Biochemist: The target is a flavin-nucleotide-binding protein from the Bacteroidota/Chlorobiota group.

Target sequence: MLNEEVKKYIHKSVLCWLATTDTDNFPNVSPKEVFTYSEHNTLLIAHIASPQSIKNIKQNNKVCVSFVDVLVQKGYKLKGLAQVYEKTHSLFLEKAKPLLEIATERFPVLAVIEIDILKVEKIIAPSYWLYPETTTEIGQIESAKKSYRID

Starting minibinder: LPPLTEPEQLMFNRILANLREHDRAILQRLKNVETEEELREAQFDALDSIFENLPGIEVIDTGGMNPAEREVYESADLVLAHLSEYMKEYG

Structure prediction before any mutation:
């Protein structure tokens, strides 16, 4: 499910947004900065703080993750089944290794959320479909930088 | 109506093909419009239907804050006007 294009946007996105549900079916959407993929093509998210996502996953493992490169205006929405590896779990260090290469030691990874991906949807700005002959990633970046006043 | 550029003609072909496959009723609305309001409503629904019928793709709900998106929508408006005229003549 995680092809090379999805992996590209995992690295191009500053944040992903992890959606979980509680026992009252209220959604929670939490920004996560440290995320990557495993050699087995699962999604890995570091739990550093804010335990609500962990609490929700333990009672309902169905999750949704979205991430977007806001300058390019492309990204992905991923649905899957989550499993939590806390520091005491025998597989924690193995699962955490790719995340520890991203996170600084000042911010310890307290658990790993591993997601088996069941559904992948691409996210695009409309121009990529409406006018692909003239819509380029470089052009979208340049236009977004002007809108956001980023040099 | 100004003539379509080559890229706009390709957009026309993609939109027409999508509506023929997924929502022929909108094509009939474009054929039968009598007012500017009816035209705008049918054109809005045509784009909405197209984006709802893209398998495996979610389109960002844009407000036109990105200038490049606004410019593309100007082309899309012209294409939809041509599509309405096409449906009236040949539909």
């Amino acid at each position: 499910m995680l092809n090379e294009e999805v992996k590209k946007y995992i690295h191009k996105s500053v944040l992903c947004w992890l959606a979980t549900t509680d026992t009252d079916n209220f959604p929670n959407v939490s920004p996560k900065e440290v995320f990557t993929y495993s050699e087995h093509n699962t999604l890995l998210i570091a739990h550093i703080a804010s335990p609500q996502s962990i609490k929700n996953i333990k009672q309902n493992n169905k999750v949704c993750v979205s991430f977007v490169d806001v300058l390019v205006q492309k990204g992905y929405k991923l649905k899957g089944l989550a499993q939590v590896y806390e520091k005491t779990h025998s597989l924690f260090l193995e699962k955490a290794k790719p995340l520890l290469e991203i996170a600084t030691e000042r911010f310890p990874v307290l658990a790993v959320i591993e997601i088996d991906i069941l559904k992948v949807e691409k996210i695009i700005a409309p121009s990529y479909w409406l006018y692909p002959e003239t819509t380029t990633e470089i052009g979208q970046i340049e236009s977004a930088k002007k809108s956001y006043r980023i040099d | 109506l100004p003539p379509l550029t080559e890229p706009e003609q390709l957009m026309f072909n993609r939109i027409l093909a999508n509506l023929r496959e997924h929502d022929r009723a909108i094509l009939q609305r474009l054929k039968n419009v009598e007012t500017e309001e009816e035209l705008r409503e049918a054109q809005f629904d045509a784009l909405d239907s197209i984006f709802e019928n893209l398998p495996g793709i979610e389109v960002i709900d844009t407000g036109g804050m990105n200038p490049a998106e606004r410019e593309v929508y100007e082309s899309a408006d012209l294409v939809l006007a041509h599509l309405s005229e096409y449906m009236k003549e040949y539909g």

Structural biologist: All structures and binding effects here are computed predictions, not experimental findings.

Biochemist: Is the binder variant with Glu69 to Phe and Val72 to Ser a downgrade from the starting template?

Structural biologist: Yes, a large predicted downgrade, with no reliable binding pose. In the template, Glu69 hydrogen-bonds to the target's Ser127 and Gln140, which phenylalanine's ring cannot do. Val72 rests against target Ser127, Leu130 and Tyr131, so either substitution could be responsible.

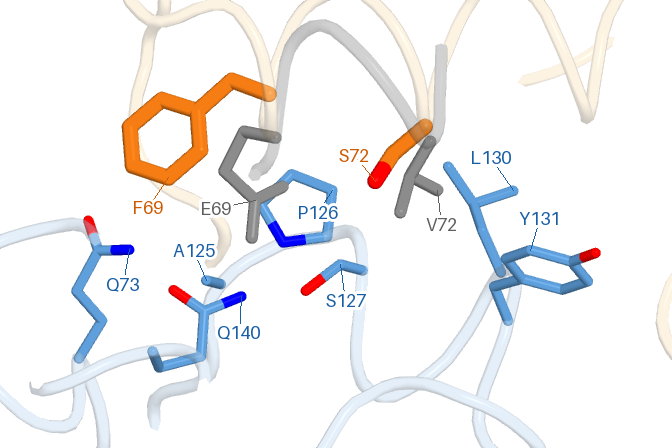
Glu69 to Phe and Val72 to Ser, overlaid on the template's pose near target Ser127, Leu130 and Gln140, with old side chains gray, new ones orange and target residues blue. Only one of the repeated predictions is pictured each time, with dashes for its possible hydrogen bonds; a bond that most other predictions lack is treated as absent in the text.

Biochemist: Do Glu8 to Phe and Ala68 to Thr make a weaker binder?

Structural biologist: Yes, much weaker in the model, which cannot place it confidently. Glu8, in helix 1, normally touches target Tyr131, and Ala68's backbone hydrogen-bonds to target Ser143. Threonine's branched side chain may suit helix 4 poorly.

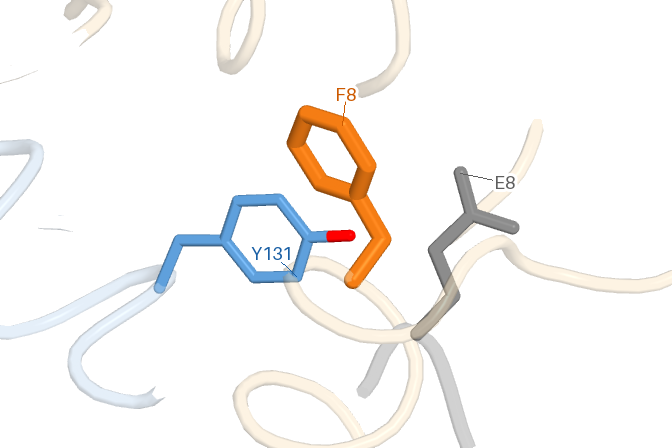
Glu8 to Phe, overlaid on the template's pose beside target Tyr131.

Biochemist: What would you expect from Thr62 to Asn with Met65 to Lys?

Structural biologist: Probably stronger binding, so this becomes the template. Both loop positions keep their roles: 62 touches target Pro126, and the backbone at 65 bonds to target Ser147. Elsewhere, binder Arg14 gains a hydrogen bond to the target's Trp129 backbone, while binder Tyr73 leaves target Leu130. The local contacts don't explain the gain.

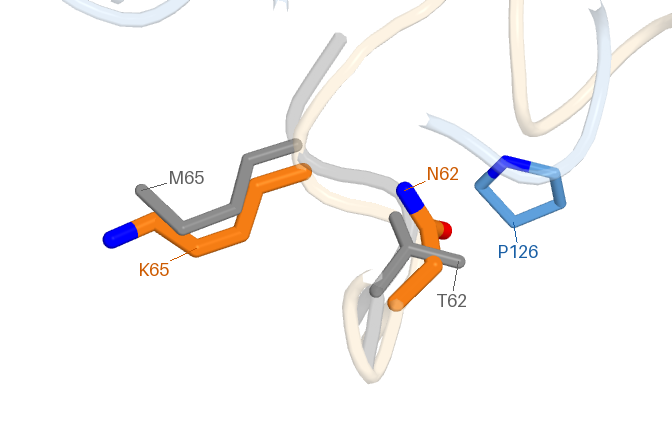
Thr62 to Asn and Met65 to Lys, with target Pro126.

Biochemist: Could Arg14 to Met and Glu69 to Gln weaken the interaction?

Structural biologist: Yes, likely by a lot; no dependable pose emerges. Arg14 bonds to the target's Trp129 and Leu130 backbones and forms a salt bridge with its Glu133, all beyond methionine's side chain. Glutamine keeps Glu69's shape but drops its charge.

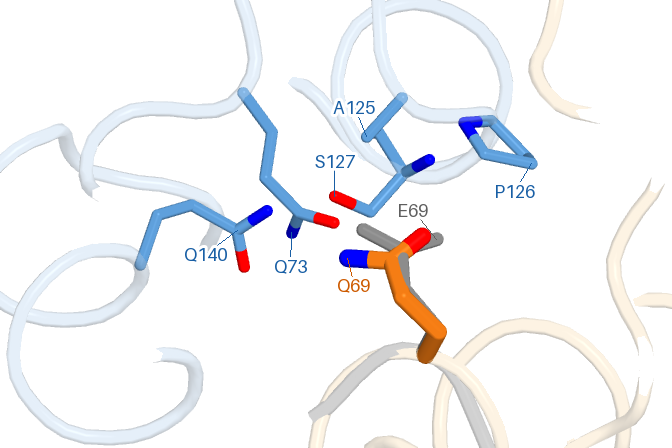
Glu69 to Gln, overlaid on the template's pose near target Ser127 and Gln140.

Biochemist: Would I regret ordering Glu8 to Leu with Met11 to Phe?

Structural biologist: Probably; predicted binding gets much worse. Leu8 meets target Tyr131 more fully than glutamate does, and Phe11, like methionine, covers target Leu130 and Tyr131. But binder Arg14 loses its salt bridge and Pro7 its Tyr131 contact, suggesting that helix 1 is displaced.

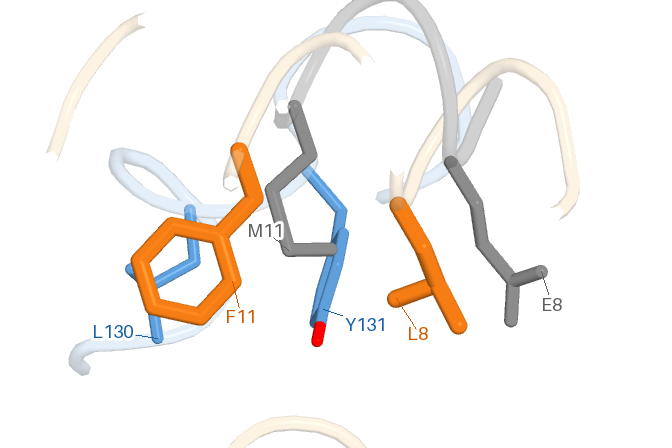
Met11 to Phe and Glu8 to Leu beside target Leu130 and Tyr131.

Biochemist: If Leu54 to Phe and Val72 to Met are the only differences, does binding stay the same?

Structural biologist: No, it is predicted to decrease. Phe54 keeps leucine's contact with target Trp129, and Met72 adds target Pro126 to valine's partners. However, binder Arg14 loses its bond to Trp129, and binder Asn62 leaves Pro126. The extra bulk may shift the fit.

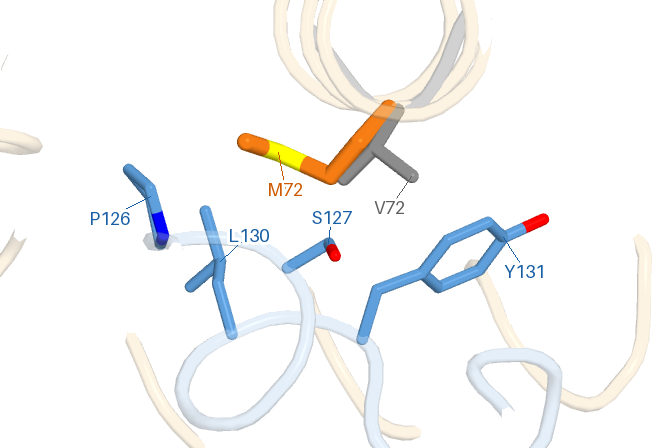
Val72 to Met among target Pro126, Ser127, Leu130 and Tyr131.

Biochemist: Should I consider Arg14 to Ser with Glu69 to Met a downgrade?

Structural biologist: Yes, a severe one in the predictions, without a trustworthy pose. Serine is too short and uncharged to replace Arg14's bridge to target Glu133, and methionine cannot reproduce Glu69's hydrogen bonds. Again both polar anchors go together, so their contributions can't be separated.

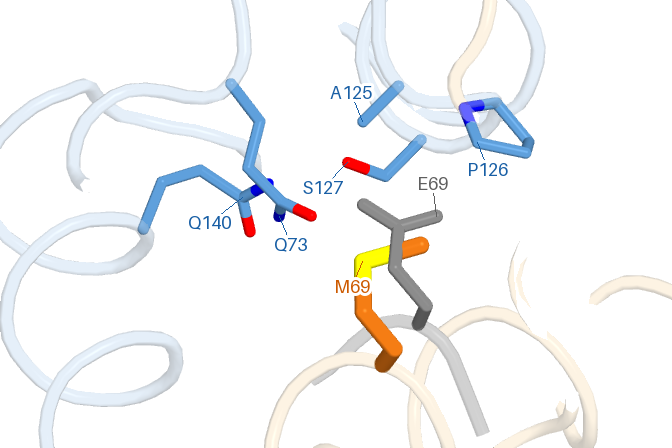
Glu69 to Met, overlaid on the template's pose near target Ser127 and Gln140.

Biochemist: Is the binder weaker with Glu8 to Asp and Ala76 to Ile?

Structural biologist: Yes, it is modelled as weaker. Asp8 hydrogen-bonds to target Tyr131, which glutamate only grazes, and Ile76 keeps alanine's contact with target Leu130. Yet binder Leu10, Asn18 and Tyr73 lose contacts, so a new hydrogen bond need not mean a better interface.

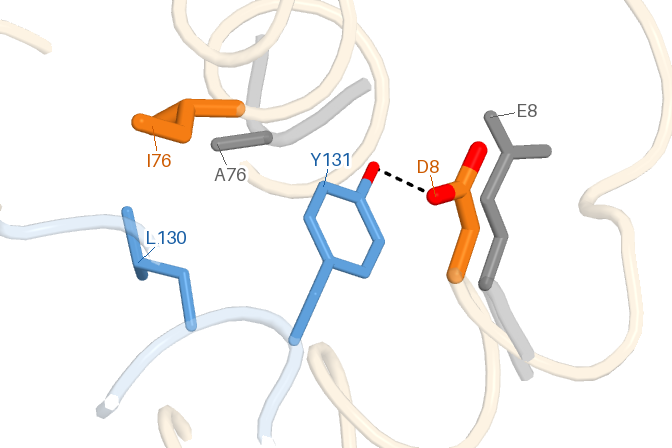
Glu8 to Asp and Ala76 to Ile beside target Leu130 and Tyr131.

Biochemist: What should Glu69 to Tyr with Ala76 to Ile do to binding?

Structural biologist: Probably weaken it greatly. Tyr69 bonds to target Gln73 and Gln140 but gives up glutamate's bonds to Ser127. Ile76 still touches target Leu130, while binder Val72 loses both Ser127 and Leu130. Every replacement of Glu69 fares very badly, suggesting its carboxylate matters, though none is tested alone.

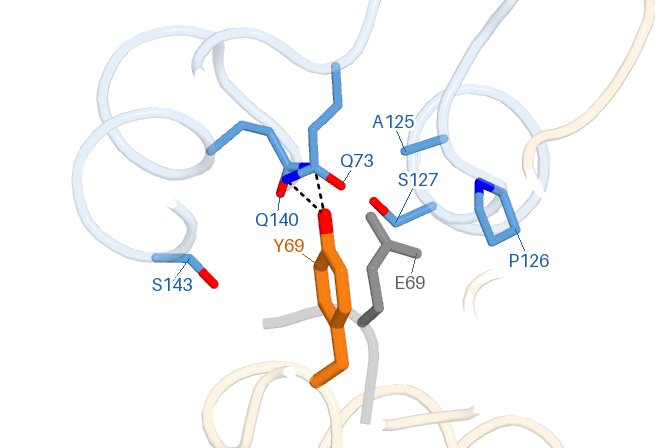
Glu69 to Tyr near target Gln73, Ser127 and Gln140.

Biochemist: Could Met11 to Tyr and Ile60 to Trp weaken the interaction?

Structural biologist: Yes, sharply in the model, and the pose becomes uncertain. Met11 normally lies against target Leu130 and Tyr131. Ile60 nestles among target Gln73, Ile123, Ile124 and Ala125, with backbone bonding to Ile124. Large, rigid rings may not fit one or both sites.

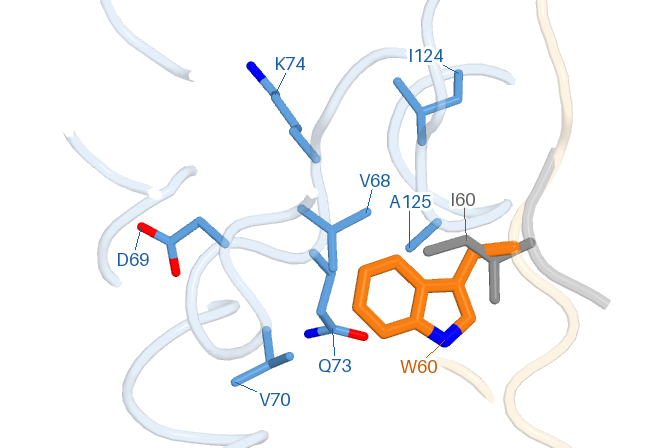
Ile60 to Trp near target Val70, Gln73, Ile124 and Ala125.

Biochemist: Is Ile57 to Met with Asn62 to Ser an order I'd regret?

Structural biologist: Probably; computed binding gets worse. Met57, in the binder's strand, keeps isoleucine's contact with target Ile124 and adds Lys122, but Ser62 only brushes target Pro126. Losing that contact, or isoleucine's strand-favoring branch, could be the cost.

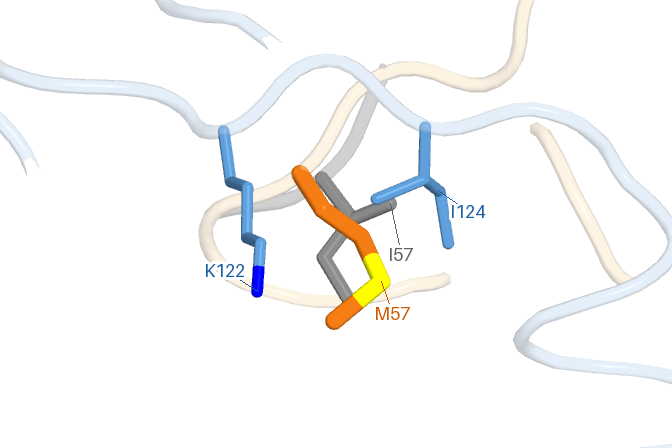
Ile57 to Met beside target Lys122 and Ile124.

Biochemist: With only Glu8 to Gln and Met11 to Glu, does binding remain the same?

Structural biologist: No, the prediction falls steeply, and no pose is convincing. Glu8 hardly reaches target Tyr131, so I suspect position 11, where a charge replaces methionine against nonpolar target Leu130. With the aromatic variants also faring badly, this site seems to prefer a flexible hydrophobic chain.

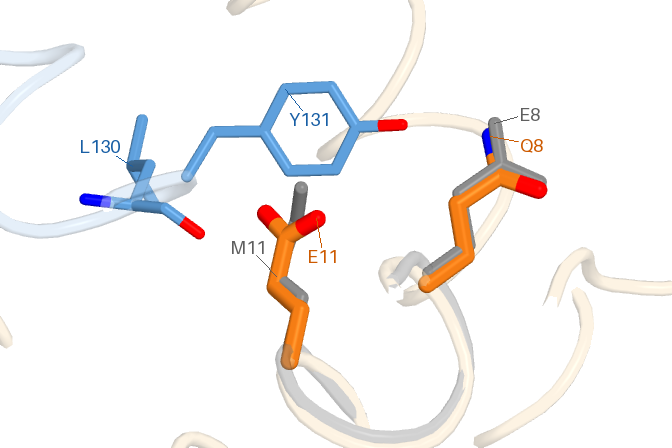
Met11 to Glu and Glu8 to Gln, overlaid on the template's pose beside target Leu130 and Tyr131.

Biochemist: Does Leu10 to Arg with Ile60 to Val count as a downgrade?

Structural biologist: Yes, a predicted downgrade. Arg10 adds a salt bridge to target Glu133, which leucine merely touches. Val60 keeps the backbone bonding to target Ile124 but loses Gln73 and Ile123. That lost packing may outweigh the new charge pair.

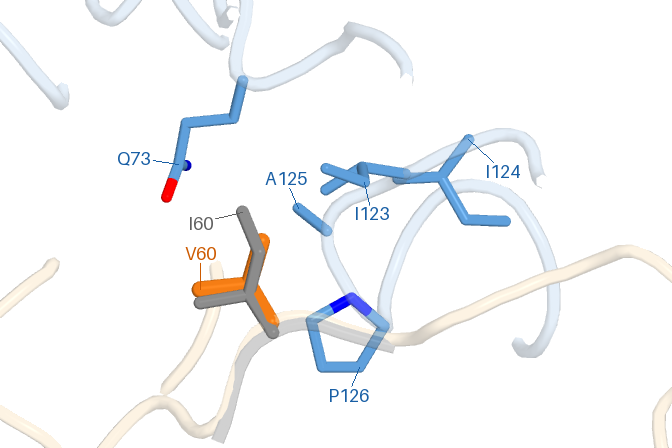
Ile60 to Val near target Gln73, Ile123, Ile124 and Ala125.

Biochemist: Do Gly56 to Asp and Val72 to Ala weaken the binder?

Structural biologist: No, it is predicted to be stronger, and becomes the template. Asp56 keeps glycine's backbone bond to target Lys122, with no salt bridge evident. Ala72 retains target Ser127 but gives up Leu130 and Tyr131. The contacts don't explain the improvement, though alanine favors helices more than valine does.

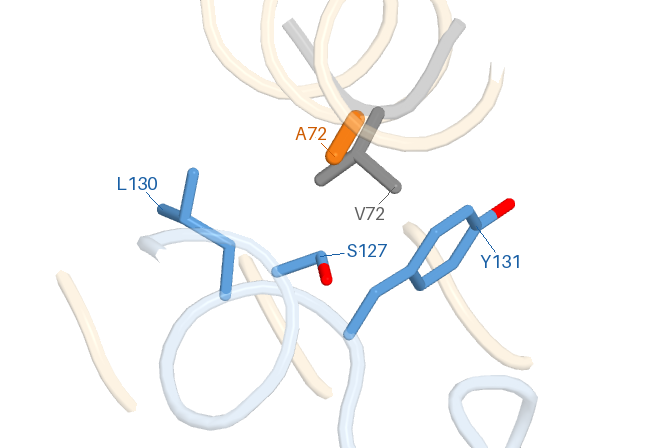
Val72 to Ala beside target Ser127, Leu130 and Tyr131.

Biochemist: What do you expect Phe51 to Ile and Ala68 to Lys to do?

Structural biologist: Probably weaken binding substantially. Phe51, in helix 3, covers target Pro126 and Leu130, whereas Ile51 makes no lasting contact, and binder Ala76 also loses Leu130. Lys68 keeps alanine's backbone bond to target Ser143. The missing ring is the likelier cause, although the variant with Thr68 also fares badly.

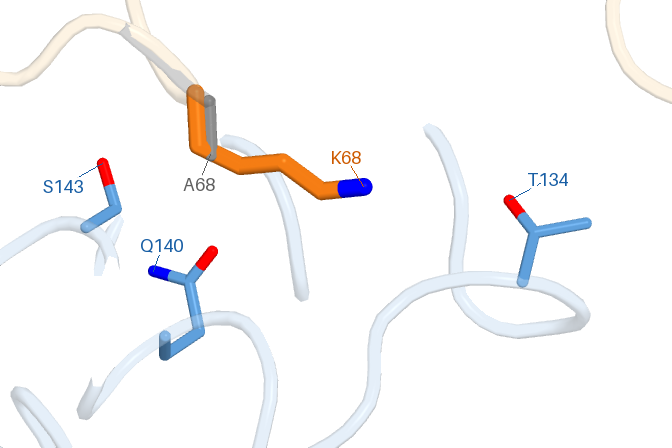
Ala68 to Lys near target Thr134, Gln140 and Ser143.

Biochemist: Could Asn66 to Thr and Pro67 to Glu weaken the interaction?

Structural biologist: Unlikely; they are predicted to strengthen it, giving a new template. Thr66 trades asparagine's hydrogen bond to target Ser143 for packing along Ser143, Ala144 and Ser147. Where proline only skims that target helix, Glu67 forms a salt bridge with Lys146 and bonds to Ser143 through its backbone, which, unlike proline's, has an amide hydrogen. Binder Lys65 also reaches target Tyr148.

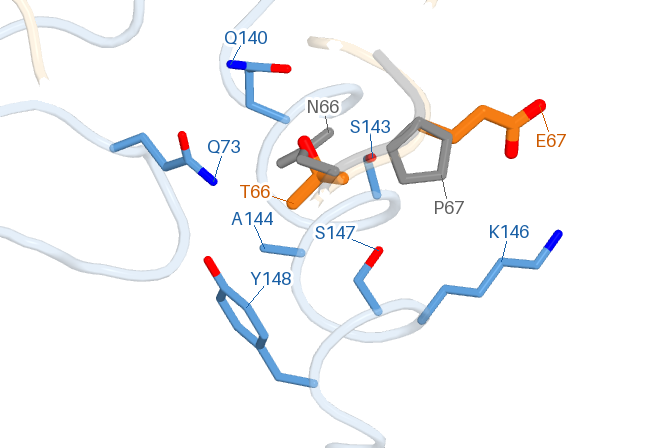
Asn66 to Thr and Pro67 to Glu beside target Ser143, Ala144, Lys146 and Ser147.

Biochemist: Would I regret ordering Ile57 to Phe with Asn62 to Ala?

Structural biologist: Probably; modelled binding gets worse. Phe57 adds target Lys122 to isoleucine's Ile124 contact, and Ala62 still touches target Pro126. But binder Lys65 loses target Tyr148, and Thr66 loses target Ser147, hinting that the loop shifts.

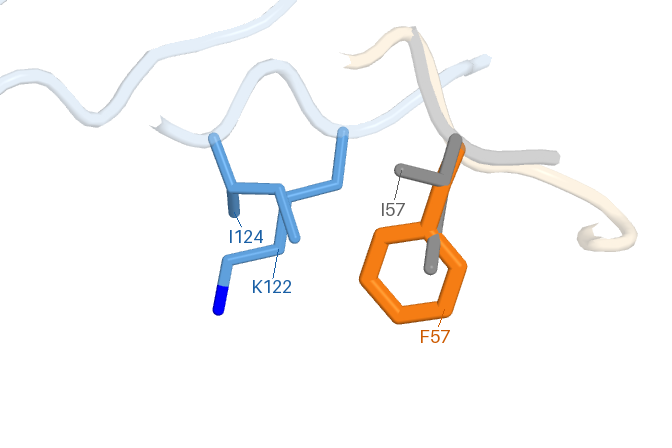
Ile57 to Phe beside target Lys122 and Ile124.

Biochemist: Which design is best overall?

Structural biologist: The one carrying Gly56 to Asp, Thr62 to Asn, Met65 to Lys, Asn66 to Thr, Pro67 to Glu and Val72 to Ala. It is predicted to bind far better than the start, with a confidently modelled interface.

Final sequence: LPPLTEPEQLMFNRILANLREHDRAILQRLKNVETEEELREAQFDALDSIFENLPDIEVIDNGGKTEAEREAYESADLVLAHLSEYMKEYG

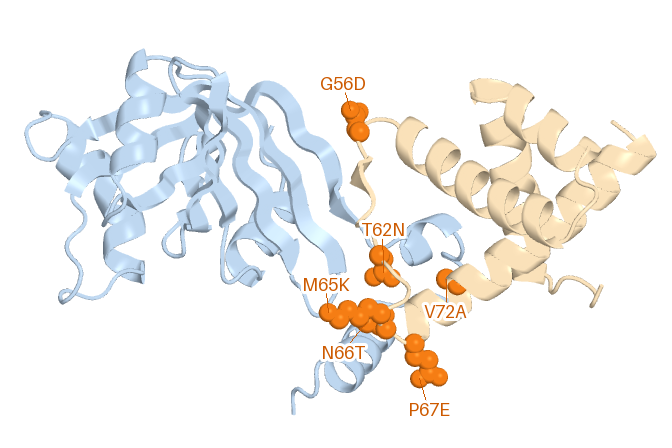
The final complex, with the target pale blue, the binder pale orange and side chains that differ from the start as orange spheres.

Biochemist: So what does this target want from a binder?

Structural biologist: The predictions favor a binder strand, at 56 to 60, paired with the backbone of target Lys122 and Ile124, with isoleucines at 57 and 60. They favor hydrophobic cover for target Pro126, Trp129, Leu130 and Tyr131, from binder Met11, Phe51 and Leu54. Two charged binder residues appear to anchor this: Arg14, facing target Glu133 and the nearby backbone, and Glu69, facing target Ser127 and Gln140. The target helix from Ser143 to Tyr148 suits binder Lys65, Thr66 and Glu67, with Asn62 in the preceding loop and alanines at 68, 72 and 76.

They disfavor replacing either anchor, putting a ring or charge at 11, shrinking 51, resizing 60, or adding bulk at 57, 68, 72 or 76. Because every substitution comes paired with another, these single-position preferences remain inferences.